# Fitting an antibody to a CipC-like protein

The starting design is an antibody Fv, a paired heavy and light variable domain, set against a fungal CipC-like antibiotic response protein. All structures and binding verdicts here are computed, and none has been tested by experiment.

Target: MFGWDDAQQSHQEVYGQGGYDNQAKFSHELIGGAAAFEGMKLFEDRQRSEGKPVSHQFAKELLAGFVGGEVDKLAETKGMDAWDAEQAKRKGKQQAENMYDQHYDGMDQYNPNQRDQPNFNY

Starting design: VH: QVQLTESGPGLVAPSQSLSITCTVSGFSLTFYDVHWVRQPPGKGLEWLVVIWTDGEAYYNSALKSRLSISKDNSKSQVFLKMNSLQTDDTAMYYCARGDSLDYWGQGTTLTVSS VL: DIELTQSPATLSVTPGDSVSLSCRASQSVKNHLHWYQQKSHESPRLLIKYASQSTSGIPSRFSGSGSGTDFTLSINSVETEDFGMYFCQQGRSDHSTFGGGTKLEIK

Numbering runs sequentially along each chain. Antibody residues are marked heavy or light, and unmarked residues belong to the target.

Heavy F31 nestles among G3, D6, A7, Q95 and M99, while heavy D33 and D54 form salt bridges with the helical residues K91 and R90. Heavy D99 hydrogen-bonds to H28 and E29. Light Y50 rests on the loop at F26 and S27, and light K30 and R92 pair with D81. Each candidate is built on the template, the best design so far, and compared with it.

## The CDR loops and their contacts

Does light Y50K impair binding? Prediction: yes, severely. The CDR-L2 tyrosine lies against F26 and S27, and with lysine there the antibody has no reliable placement. A flexible, positive side chain probably suits this patch poorly, especially with K25 nearby.

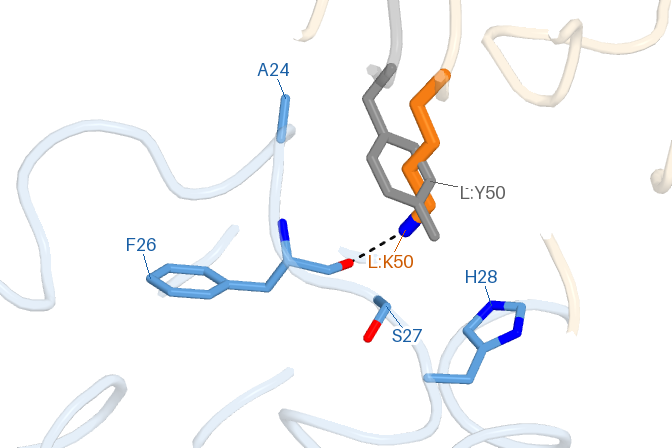
Light Y50K beside F26 and S27, with the old side chain gray, the new one orange and target residues blue. Each close-up shows one of several predicted models, with close polar atoms joined by dashes; the text follows the consensus of the predictions, so the two can differ.

Does heavy F31S/Y32F/D33E give the target a stronger partner? Prediction: no, a weaker one. In CDR-H1, heavy F32 still touches E29 and heavy E33 keeps the K91 salt bridge. Heavy S31, however, loses the phenylalanine's broad packing and only grazes E29 and K91. That is the likeliest cost, though the mutations are not separated.

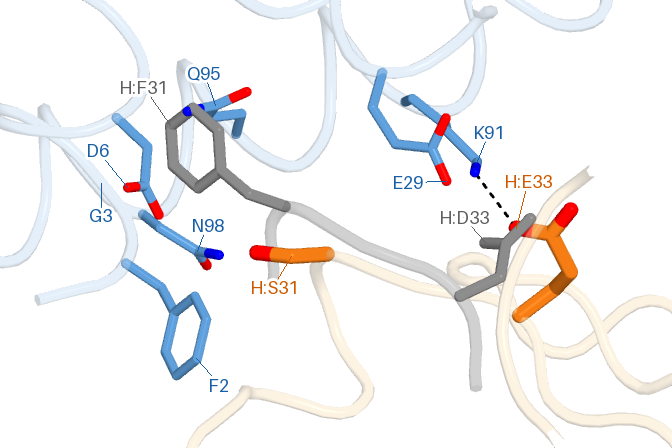
Heavy F31S and D33E with G3, D6, E29, K91 and Q95.

Is heavy W52D/L101M with light H32S better, worse or the same? Prediction: much worse. No dependable binding arrangement emerges. Heavy W52 had covered Q87 and R90, light H32 had engaged W83 and D84, and heavy L101 had no stable contact. Trading a large ring for a small acid may remove needed packing, but the blame could be shared.

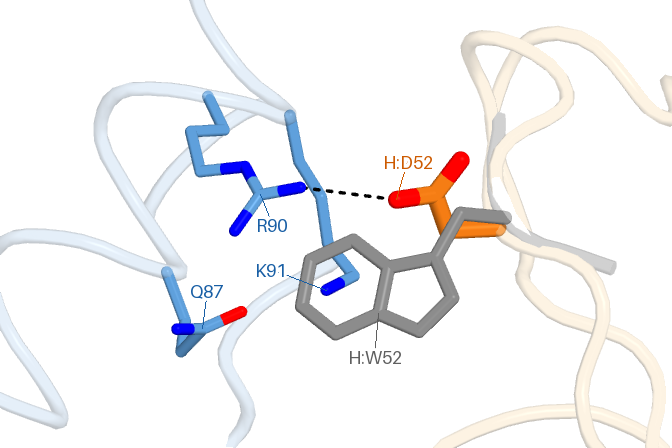
Heavy W52D near Q87, R90 and K91.

Would heavy F27W with light Q53I be a stronger or a weaker candidate? Prediction: weaker, it seems. Heavy W27 only brushes F2, while light I53 packs against A24 and K25, which the glutamine merely skimmed. Heavy S28 loses its backbone hydrogen bond to D6, so the larger ring next door may be displacing CDR-H1.

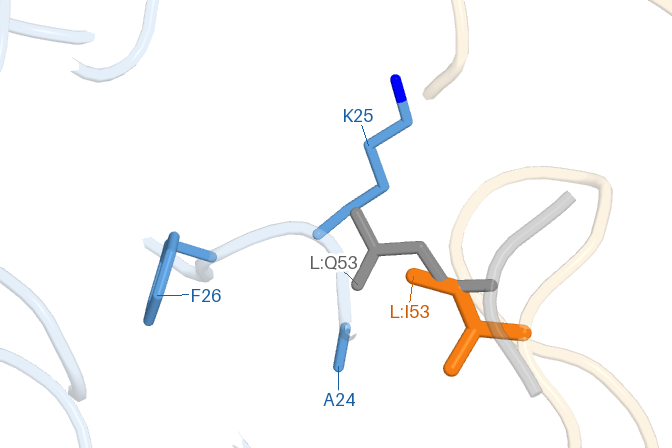
Light Q53I alongside A24, K25 and F26.

Does light H32T/R92D leave binding better or worse? Prediction: far worse. Both original residues lean on W83, with light H32 hydrogen-bonding to D84 and light R92 pairing with D81. The mutant finds no trustworthy fit, plausibly because aspartate brings negative charge to an acidic patch.

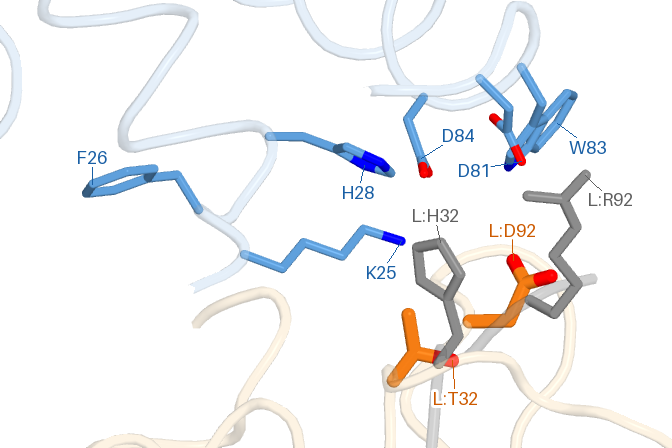
Light R92D and H32T near D81, W83 and D84.

## The helical face and the light-chain edge

Does heavy T53L impair binding? Prediction: no, it improves it. In CDR-H2, threonine scarcely reaches K91 and Q94, whereas leucine packs against both and against Q95. These polar residues have carbon-rich stems, which likely give leucine a surface to rest on. Heavy D54 also gains contact with Q94, and this candidate becomes the template.

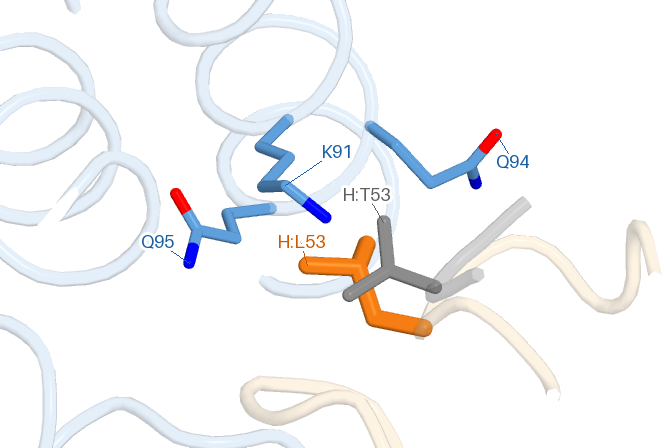
Heavy T53L with K91, Q94 and Q95.

Does heavy T30G with light N31D make a stronger partner? Prediction: yes, a stronger one. Heavy G30 gives up packing on N98 but keeps the backbone hydrogen bond to it. In CDR-L1, light N31 had no lasting contact, and the aspartate now forms a salt bridge with K25. That pairing is an attractive explanation, though glycine may contribute. Both mutations carry forward.

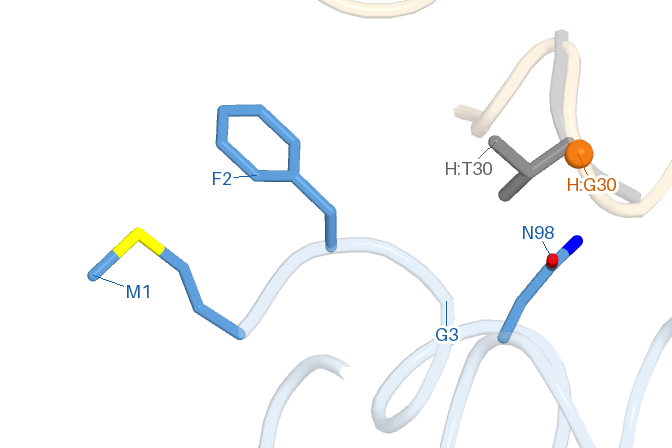
Heavy T30G near M1, F2, G3 and N98.

Is light H95I better, worse or the same? Prediction: about the same. Neither side chain at this CDR-L3 position holds a contact with the target, so the template stays.

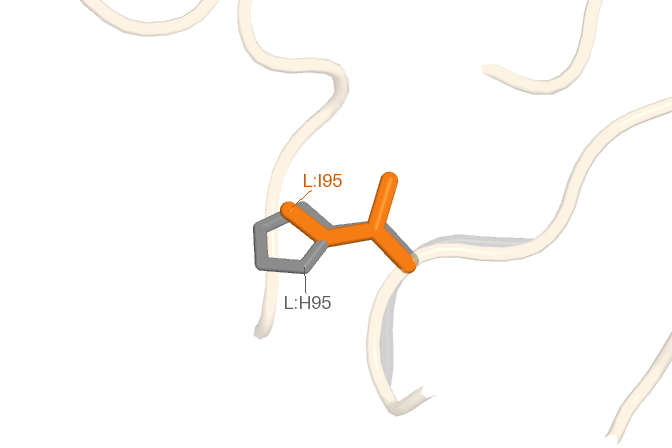
Light H95I, with no target residue close enough to draw.

Would heavy W52Y/S100L with light H32S be stronger or weaker? Prediction: stronger, it seems. Tyrosine preserves the tryptophan's packing on R90, and heavy L100 in CDR-H3 reaches S27, where serine made no regular contact. Light S32 gives up the hydrogen bond to D84, while light Y50 and Q53 gain bonds to the target loop's backbone.

All three mutations join the template, with the credit undivided. Since light H32S is tolerated here, it is a less likely culprit in its earlier combination with heavy W52D/L101M.

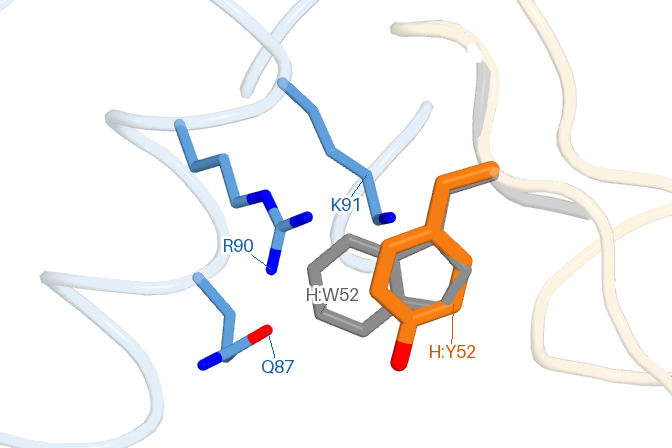
Heavy W52Y beside Q87, R90 and K91.

## The K25 loop and the heavy-chain surface

Does light Q53D leave binding better or worse? Prediction: neither, it looks about equal. Aspartate keeps a hydrogen bond to the K25 backbone but loses the one to Q23, along with packing on A24 and K25. A new bond from light K49 to the K25 backbone may compensate. The template keeps glutamine.

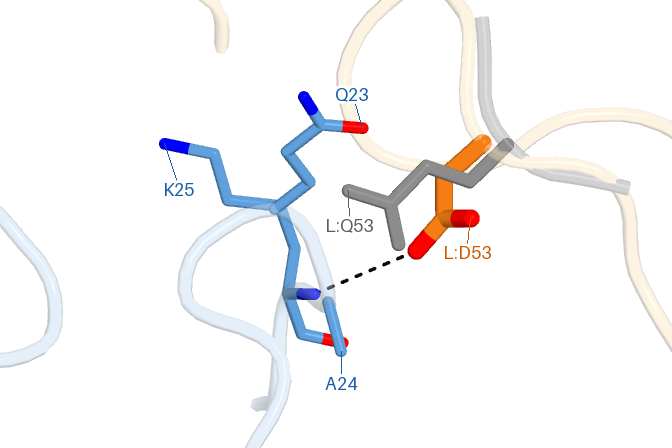
Light Q53D with Q23, A24 and K25.

Does heavy F27P/F31L impair binding? Prediction: yes, greatly. Heavy L31 touches only F2 and Q95, abandoning most of the phenylalanine's site and its backbone bond to Q95. Heavy P27 loses a faint contact with D6, and heavy S28 no longer bonds to D6. Leucine probably cannot stand in for the ring, although proline may also distort the loop.

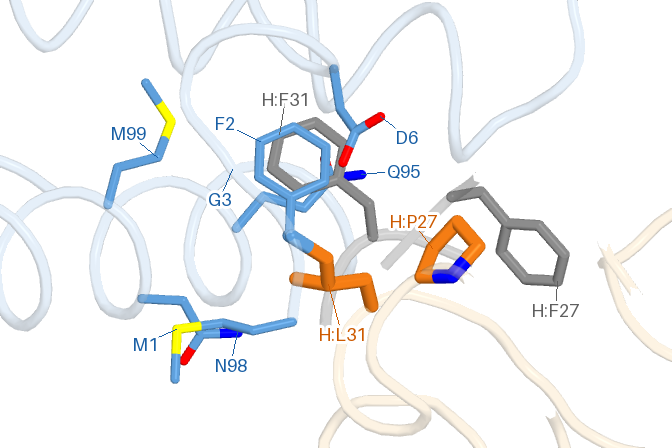
Heavy F31L and F27P among F2, G3, D6, Q95 and M99.

Does light Y50I give the target a stronger partner? Prediction: no, an equivalent one. Isoleucine still packs on K25 and F26, without the tyrosine's hydrogen bonds to the F26 and S27 backbone. Set beside the lysine result, this suggests that uncharged bulk matters more here than the hydroxyl. The template is unchanged.

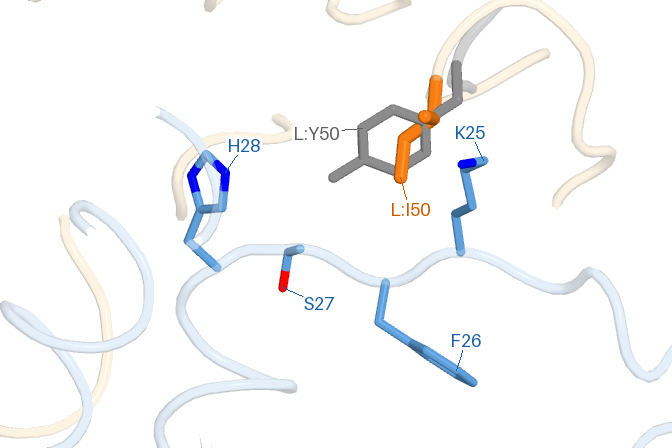
Light Y50I against K25, F26 and S27.

Is heavy Y32D/L53M/D54Y better, worse or the same? Prediction: much worse. Heavy D32 loses the tyrosine's contact with L30 and puts a negative charge beside E29. Heavy M53 retains leucine's contacts and adds E29, while heavy Y54 swaps the R90 salt bridge for packing. Despite new salt bridges from heavy E56 and D99, repulsion and the lost pairing may dominate.

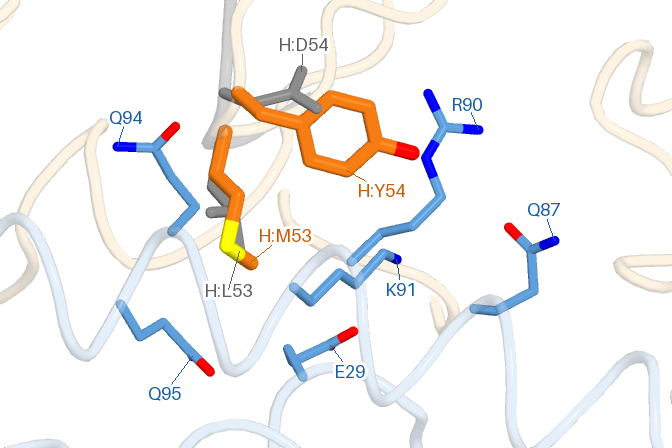
Heavy L53M and D54Y with E29, R90, K91 and Q94.

## CDR-L3 and the CDR-H1 rim

Would light D94G be stronger or weaker? Prediction: neither, it seems equivalent. The aspartate only skims Q87 and glycine makes no stable contact, so little appears to be at stake. The mutation is not kept.

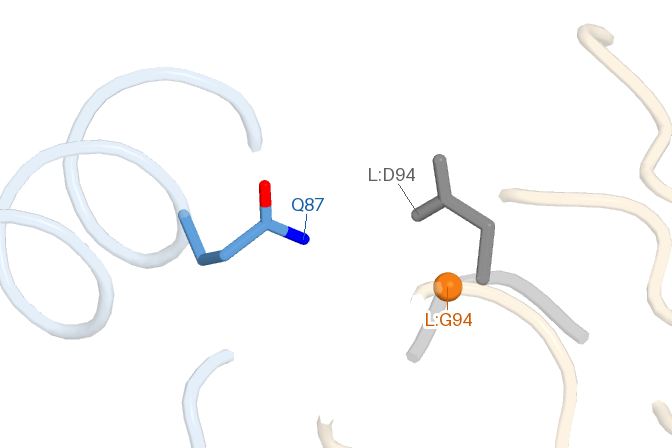
Light D94G near Q87.

Does light G91A leave binding better or worse? Prediction: about equal. Both residues just graze W83, so the extra methyl group finds no substantial new contact. The template keeps glycine.

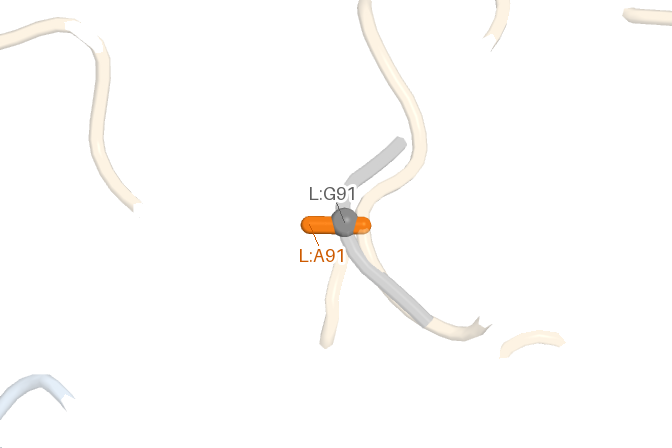
Light G91A, with no target residue close enough to draw.

Does heavy S28G impair binding? Prediction: no, binding stays intact. The hydrogen bond to D6 comes from the backbone, which glycine also supplies. With no clear gain, serine stays.

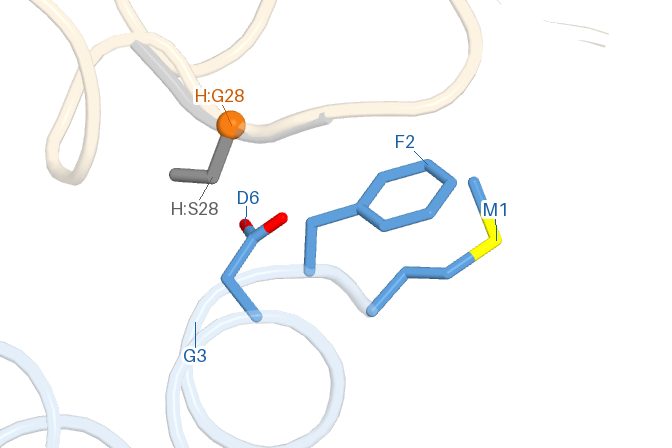
Heavy S28G beside G3 and D6.

## What this target wants

The best design carries heavy T30G/W52Y/T53L/S100L and light N31D/H32S. It is predicted to bind far better than the start, with a confidently modelled interface.

Final design: VH: QVQLTESGPGLVAPSQSLSITCTVSGFSLGFYDVHWVRQPPGKGLEWLVVIYLDGEAYYNSALKSRLSISKDNSKSQVFLKMNSLQTDDTAMYYCARGDLLDYWGQGTTLTVSS VL: DIELTQSPATLSVTPGDSVSLSCRASQSVKDSLHWYQQKSHESPRLLIKYASQSTSGIPSRFSGSGSGTDFTLSINSVETEDFGMYFCQQGRSDHSTFGGGTKLEIK

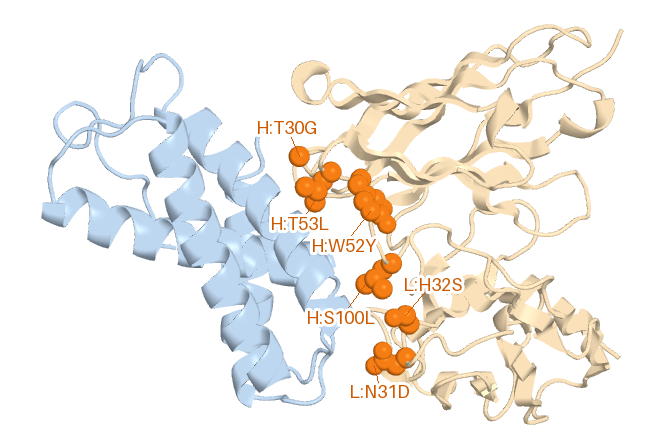
The whole final complex, with the target pale blue, the antibody pale orange and side chains that differ from the start as orange spheres.

On the heavy chain, the predictions favor phenylalanine at 31 among G3, A7, Q95 and M99, and leucine at 53 across K91, Q94 and Q95. The favored candidates also keep an aromatic ring at heavy 52 against R90, aspartates at heavy 33 and 54 for K91 and R90, and heavy D99 bonded to H28. Heavy L100 adds packing on S27, while heavy 28 and 30 can work through their backbones.

On the light chain, they favor uncharged bulk at 50, either tyrosine or isoleucine, and complementary charges: D31 for the target's K25, and K30 and R92 for its D81 and D84. The mutations at light 91, 94 and 95 make little predicted difference.

The clearest thing to avoid is lysine at light 50. On evidence from combined mutations, the predictions also discourage shrinking heavy F31, replacing heavy F27, removing the heavy D54 charge, or placing aspartate at heavy 32, heavy 52 or light 92.